# Tuning a minibinder against a lichenan-specific enzyme IIA

The target was the lichenan-specific enzyme IIA component of a Bacillota phosphotransferase system, a bacterial pathway for sugar uptake.

Target sequence: MADLEMIIFDIIGHGGNARALAYEALEKARAGEYDECDKLMEECKNEMNLAHNTQTKLVQDEIRGEDIKISLLLIHAQDQLMTSMAEQTLIMQMIEMQKELNALKN

Starting minibinder, 88 residues: NPNEESAEDRAKKLNLAGILRRNAKRIRKRFGTENELARESIERQLAAADILAKPRKLTPDEKAAVLAGLDRIHVYPLLKMISPELAR

Here is the predicted structure of the unmutated complex.
Amino acid sequence: MADLEMIIFDIIGHGGNARALAYEALEKARAGEYDECDKLMEECKNEMNLAHNTQTKLVQDEIRGEDIKISLLLIHAQDQLMTSMAEQTLIMQMIEMQKELNALKN
Amino acid sequence: NPNEESAEDRAKKLNLAGILRRNAKRIRKRFGTENELARESIERQLAAADILAKPRKLTPDEKAAVLAGLDRIHVYPLLKMISPELAR
Repeated sequence: MADLEMIIFDIIGHGGNARALAYEALEKARAGEYDECDKLMEECKNEMNLAHNTQTKLVQDEIRGEDIKISLLLIHAQDQLMTSMAEQTLIMQMIEMQKELNALKN
Repeated sequence: NPNEESAEDRAKKLNLAGILRRNAKRIRKRFGTENELARESIERQLAAADILAKPRKLTPDEKAAVLAGLDRIHVYPLLKMISPELAR
């Protein structure tokens, strides 16, 4: 069984990586490089799913009766995950807007 | 043995080390090392990756260093917010 702190680091690492990939995808959209943008957003989705599934498993384990110790480190991981998910959603909308802006400039 | 790490934890550590090294490379390529925030982010992430690559459980000081590196993955948006040149 994985150590709780390693699970927490997994959430922070994969969530942070997903957020970084989303911002890079937006830069590719700005440059009109839509195939690379799509590739980066797919990687972002996969990384976000890994982080979210890990967090979901902790919640499910607690519901099933496991004693999950609440800590500042766990709260930090939850905050980072939620902000990363919110930023991903907003960036998806920004990419759509960027494509429309790029089309108007042509 | 309280110092023995599981195979699962070792795999997670190696995966995280890869993420940190790839992200540090992206930051270096995009921003170079002249910007203090980019340099600090690269240094923290590479130090964390080196710690994670070792085949043993982390000490408390090592956990703090790993966290500092992981927290620097998201510094990319901060660099854009504080430097208009980097936002292009």

The site was a mostly helical face of the target, running from its N-terminus past Phe9 and Tyr23 to Glu27, with Leu73 and His76 alongside. The binder met it with its first and third helices. Nothing here was measured: all structures and outcomes are computed predictions.

Each mutant was built on the best design so far, called the parent sequence. Mutations always refer to the binder.

## 1. Arg30Lys + Tyr76Ile

With Arg30Lys + Tyr76Ile, the binder was predicted to hold the target about as tightly as the parent sequence, which was kept. In helix 1, lysine preserved the positive charge and the salt bridge to the target's Glu27. In helix 3, isoleucine lost the tyrosine's contact with target Tyr23, suggesting that this contact was dispensable here.

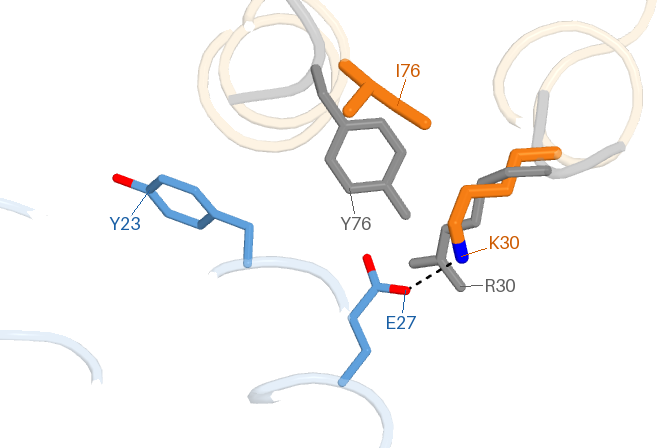
Arg30Lys + Tyr76Ile near target Tyr23 and Glu27, with old side chains in gray, new ones in orange and target residues in blue. In every panel, a dashed line is a polar contact in that particular model; the text goes by what most predictions agree on, which may be fewer bonds.

## 2. Leu16Gly + Leu67Lys

The predicted effect of Leu16Gly + Leu67Lys on binding was negative, so both were dropped. Glycine gave up Leu16's contacts with the target's Phe9 and Asp10, and it also tends to destabilize helices. Lys67, in helix 3, touched target Leu73 and His76 but no longer Phe9. Stripping two leucines from that aromatic ring may explain the loss.

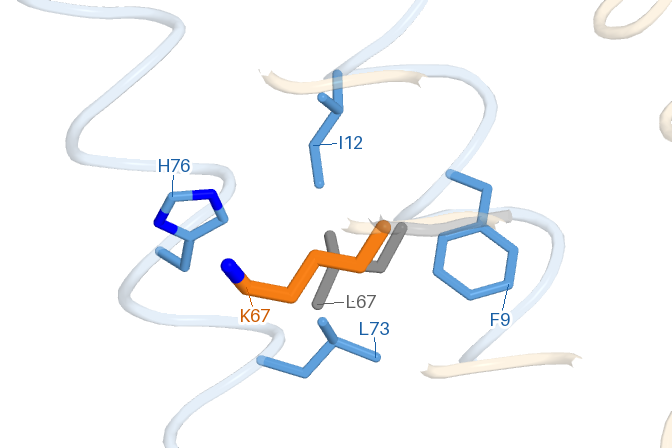
Leu67Lys with target Phe9, Ile12, Leu73 and His76.

## 3. Leu67Lys + Leu70Ile

The modelled binding outcome for Leu67Lys + Leu70Ile, compared with the parent sequence, was a large loss. Yet Lys67 still touched the target's Phe9 and Leu73, and Ile70 kept Phe9 while adding Ile12. A charge in this greasy patch could be costly, as could isoleucine's branching close to the backbone. The binder's Glu8 and Asp9 also lost contacts near the target's N-terminus. Neither mutation was kept.

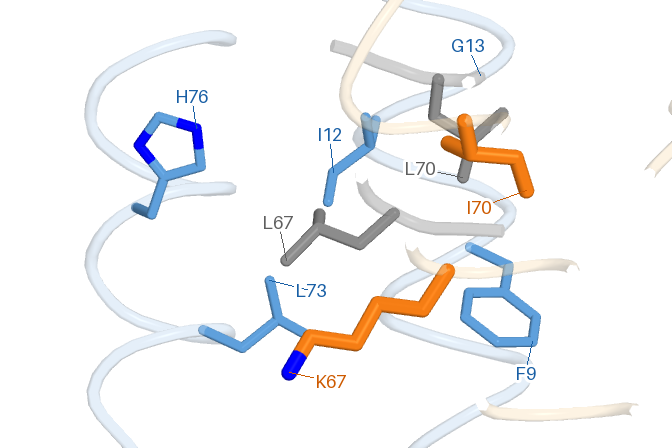
Leu67Lys + Leu70Ile with target Phe9, Ile12, Gly13, Leu73 and His76.

## 4. Lys12Ile

With Lys12Ile, the binder was predicted to grip the target more tightly, and this became the parent sequence. In helix 1, Lys12 had lain against the target's Met6 and Asp10, forming a salt bridge with the latter. Isoleucine touched both without the bridge. A compact hydrophobic group beside methionine was perhaps worth more than an ion pair competing with water. Elsewhere, binder Leu70 gained contact with target Ile12, while Leu67 lost Phe9.

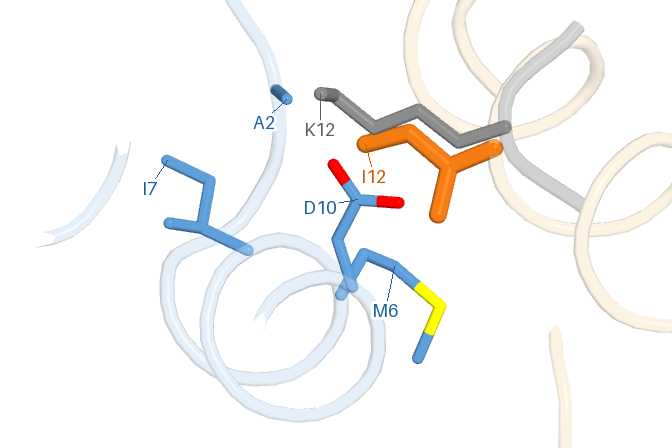
Lys12Ile with target Ala2, Met6, Ile7 and Asp10.

## 5. Lys25Ala

The computed effect of Lys25Ala on binding was neutral. Neither side chain at this helix 1 position made lasting contact with the target, and alanine suits a helix well. The parent sequence stayed.

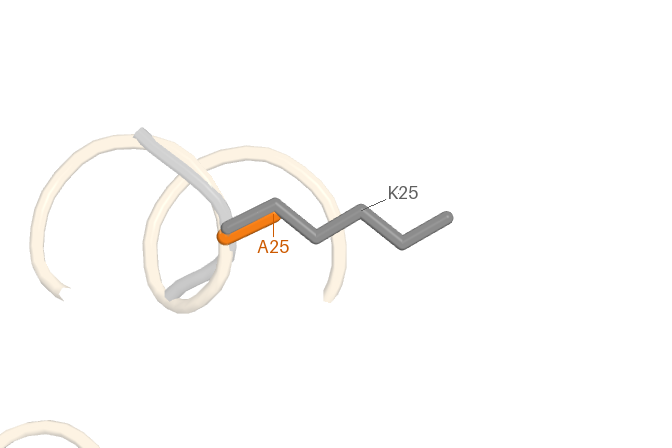
Lys25Ala, with no target residue close enough to draw.

## 6. His74Arg

Set against the parent sequence, His74Arg was a wash for predicted binding and was not adopted. In helix 3, histidine had touched and hydrogen-bonded to the target's Arg19. Arginine kept the contact but replaced the bond with two neighbouring positive charges. That looks unfavorable, and the contacts do not clearly explain why it was tolerated.

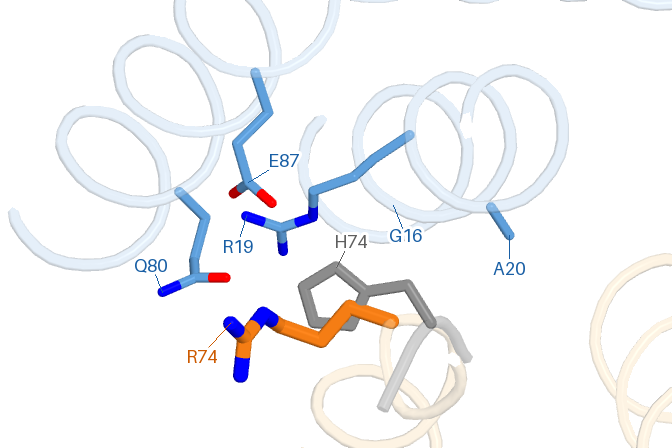
His74Arg with target Gly16, Arg19, Ala20, Gln80 and Glu87.

## 7. Glu5Pro

The Glu5Pro mutant was expected to bind much like the parent sequence, which remained in place. Position 5 lay in the loop before helix 1 and had no stable target contact with either residue. Proline's rigid backbone is usually easier to accommodate there than within a helix.

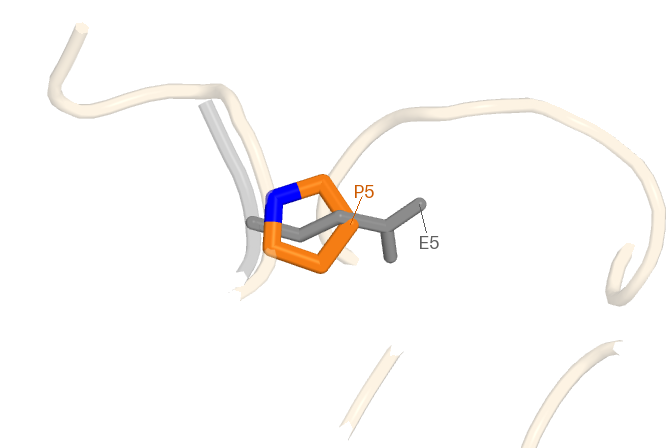
Glu5Pro, with no target residue near enough to show.

## 8. Lys63Val + Leu70Met

The effect of Lys63Val + Leu70Met on predicted binding was strongly negative, and the pair was discarded. In helix 3, Lys63 had rested against the target's Glu5 and Phe9 and formed a salt bridge with Glu5. Valine retained only Phe9. Met70 touched target Phe9 and Ile12, as leucine had. The missing bridge is a plausible cause, but methionine's different shape and greater flexibility could also have mattered.

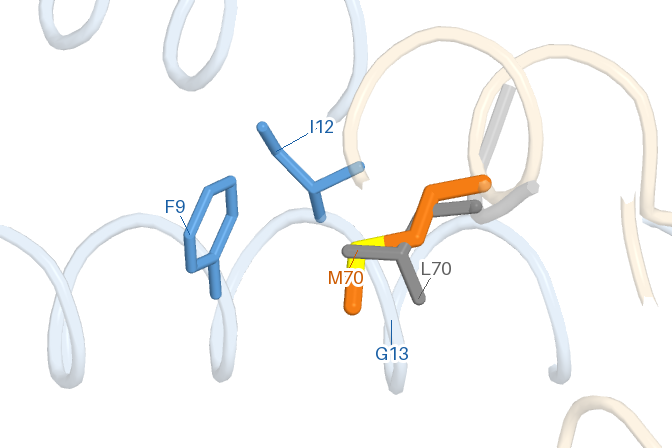
Leu70Met with target Phe9, Ile12 and Gly13.

## 9. Lys13Leu + Arg88Asn

For Lys13Leu + Arg88Asn, the computed binding outcome was a large loss relative to the parent sequence, which stood. Leu13 touched the target's Met6 just as lysine had, and C-terminal position 88 made no consistent contact either way. Those contacts explain little. Nearby, however, binder Glu8 lost target Met1 and Ala2, and Asp9 lost its hydrogen bond to the backbone of target Asp3, hinting that this end of the interface had loosened.

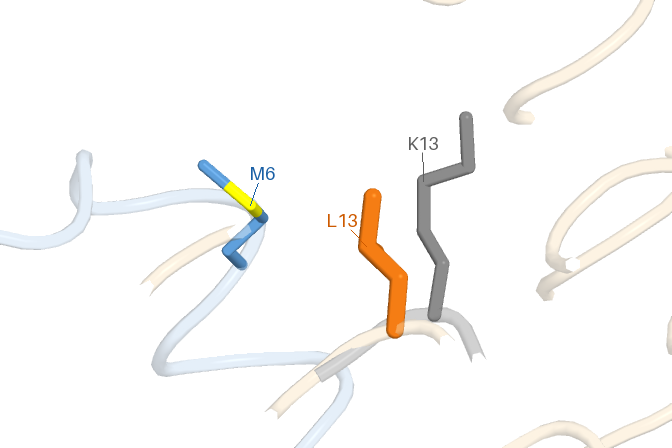
Lys13Leu beside target Met6.

## 10. Leu16Val

With Leu16Val, the binder was predicted to hold on about as well as the parent sequence, and leucine was retained. It had covered the target's Phe9, Asp10 and Gly13, whereas the shorter valine only grazed the first two. Binder Ile19 picked up Gly13 and Tyr76 gained a hydrogen bond to target Glu27, possibly compensating.

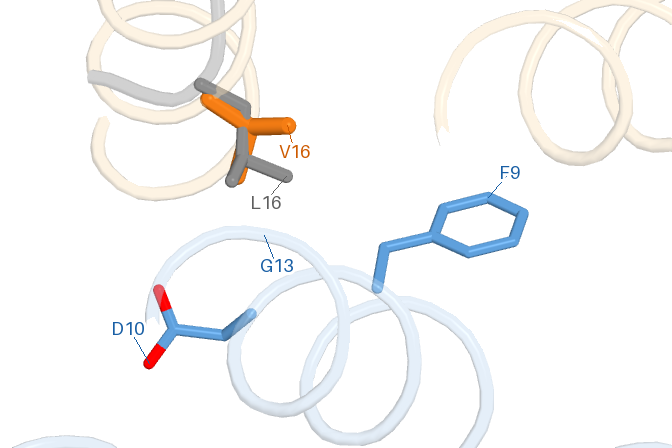
Leu16Val with target Phe9, Asp10 and Gly13.

## 11. Lys63Phe + Arg88Lys

The modelled effect of Lys63Phe + Arg88Lys on binding was strongly negative, so neither was carried forward. Phenylalanine touched the target's Glu5 and Phe9 and reached Leu73, but could not form the salt bridge. Binder Leu70 also lost target Ile12. Since the swap at 88 was conservative and made no stable contact, the charge at 63 is again a suspect, though it was never changed alone.

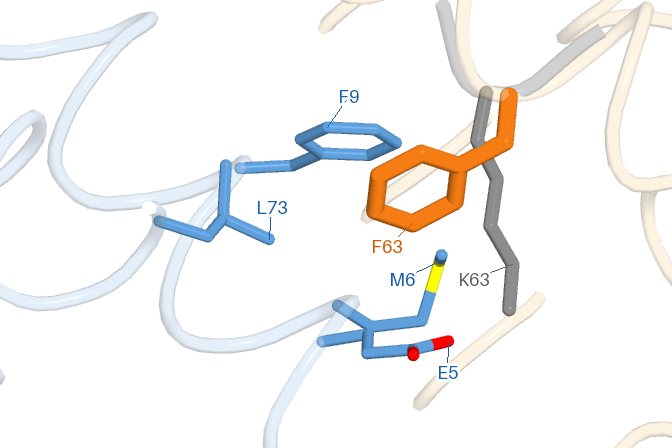
Lys63Phe with target Glu5, Met6, Phe9 and Leu73.

## 12. Glu8Leu + Asn23Asp

Compared with the parent sequence, Glu8Leu + Asn23Asp gave a large loss in predicted binding and was dropped. Both positions were in helix 1, where Glu8 had touched the target's Met1 and Ala2, and Asn23 had just brushed Ala20. The mutant could not be placed reliably on the target, so there were no new contacts to interpret.

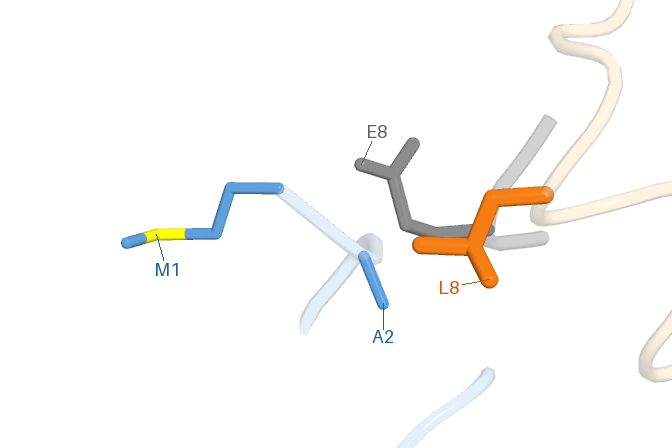
Glu8Leu laid onto the parent's pose, with target Met1 and Ala2.

## 13. Ile19Leu + Ile73Leu

The Ile19Leu + Ile73Leu mutant was expected to bind about as tightly as the parent sequence, which was kept. Leu19 in helix 1 preserved contacts with the target's His14 and Asn17. Leu73 in helix 3 still covered target Gly16 and added Gly13. Glycines leave shallow spots on a helix surface, and either isomer seemed able to fill them.

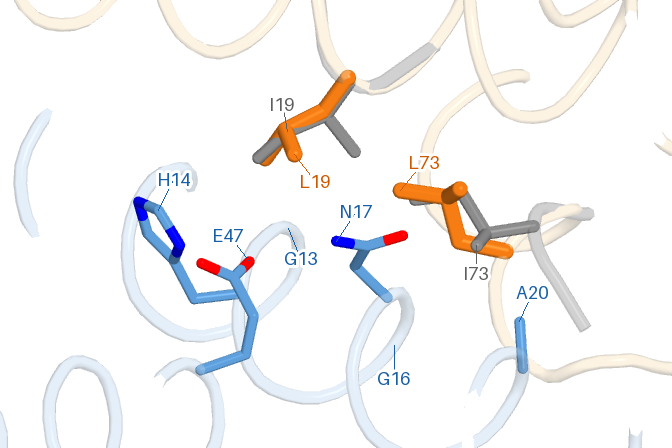
Ile19Leu + Ile73Leu with target Gly13, His14, Gly16, Asn17, Ala20 and Glu47.

## 14. His74Arg + Lys80Leu

The predicted effect of His74Arg + Lys80Leu on binding was positive, making this the new parent sequence. Arg74 again sat near the like charge of target Arg19. In helix 3, Lys80 had only skimmed the target's Glu27, while leucine settled against Tyr23, whose ring offers a good nonpolar surface. Binder Tyr76 also gained target Ala20, and Leu67 regained Phe9. Because His74Arg alone had been neutral on the same parent, Lys80Leu probably supplied the gain, at least alongside Arg74.

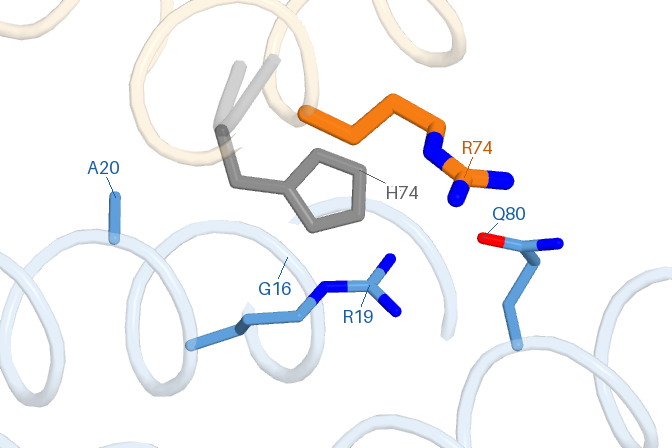
His74Arg with target Gly16, Arg19, Ala20 and Gln80.

## 15. Lys25Ala

Measured against the new parent sequence, the computed binding outcome for Lys25Ala was a wash. As before, neither lysine nor alanine engaged the target consistently, and the mutation was left out.

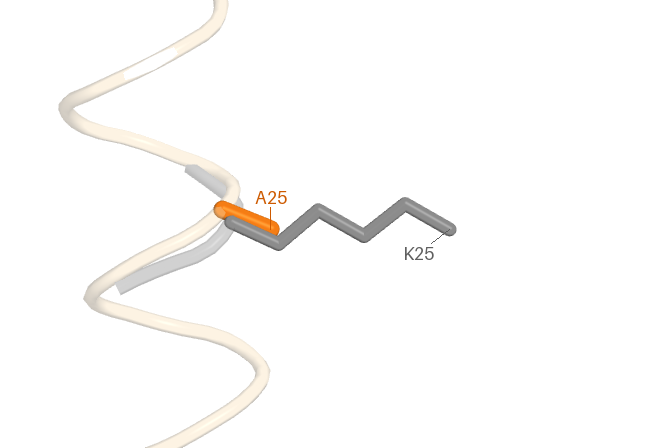
Lys25Ala, with no target residue within drawing range.

## 16. Arg26Ile + Leu67Tyr

With Arg26Ile + Leu67Tyr, the binder was predicted to hold the target more loosely, and the parent sequence stayed. Isoleucine lost Arg26's salt bridge from helix 1 to the target's Glu24, although binder Arg22 formed one instead. Tyr67 kept target Phe9 and Leu73 and hydrogen-bonded to His76, while binder Asp71 lost its own bond to that histidine. Binder Met81 also left target Tyr23. The replacement interactions may have been poorer than the originals.

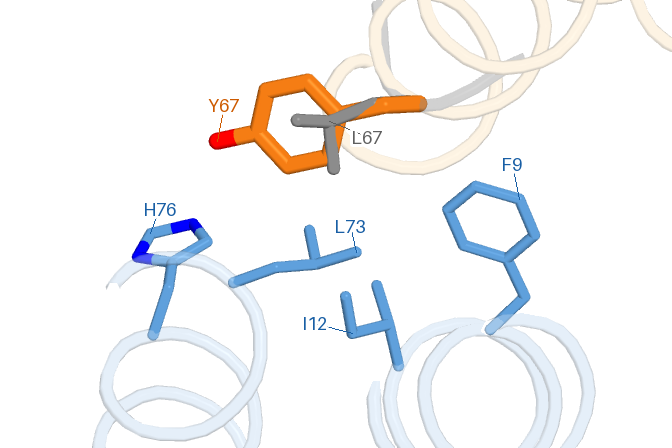
Leu67Tyr with target Phe9, Ile12, Leu73 and His76.

## 17. Ile73Leu + Tyr76Ile

The computed effect of Ile73Leu + Tyr76Ile on binding was negative, and both were dropped. Leu73 again covered the target's Gly13 and Gly16. Tyr76 had by now been lying against target Ala20 and Glu24 and hydrogen-bonding to Glu27, whereas isoleucine only brushed Ala20 and Tyr23. Binder Met81 lost Tyr23 too. Each mutation had been tolerated in an earlier pair, so the tyrosine may have mattered more in this parent, where it had a larger role.

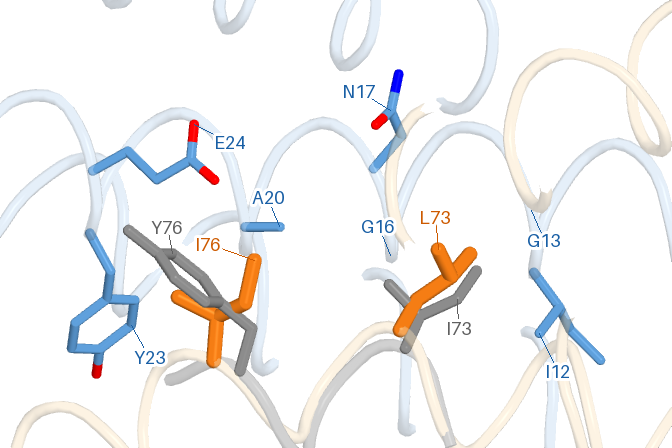
Ile73Leu + Tyr76Ile with target Ile12, Gly13, Gly16, Asn17, Ala20, Tyr23 and Glu24.

## The final design

The best design was mutant 14, carrying Lys12Ile + His74Arg + Lys80Leu. It had a confidently modelled interface and was predicted to bind better than the starting design.

Final sequence: NPNEESAEDRAIKLNLAGILRRNAKRIRKRFGTENELARESIERQLAAADILAKPRKLTPDEKAAVLAGLDRIRVYPLLLMISPELAR

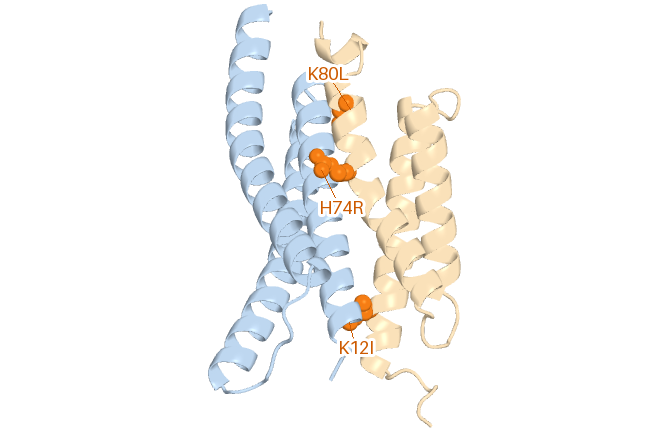
The final complex, with the target in pale blue, the binder in pale orange and side chains that differ from the start as orange spheres.

## What this target wants

The predictions favor hydrophobic side chains at both ends of the site: isoleucine at binder position 12 against the target's Met6, and leucine at 80, alongside Pro77 and Met81, against target Tyr23. Between them, binder Leu16, Val66, Leu67 and Leu70 surrounded target Phe9. Valine was tolerated at 16, as was leucine at 19 and 73 together.

Around that core, they favor keeping the polar partners: binder Lys63 for target Glu5, Arg26 for Glu24, arginine or lysine at 30 for Glu27, Asp9 for the Asp3 backbone and Asp71 for His76. Tyr76 appeared worth keeping in the final design, while positions 5, 25 and 74 accepted the substitutions tried.

The changes to avoid, on these predictions, are removing the charge at 63, replacing Leu67 or Leu70, and putting glycine at 16, though each was seen only in a double mutant. Extra hydrophobicity was no general recipe either: the pairs that put leucine at 8 or 13, close to the target's N-terminus, both brought large predicted losses.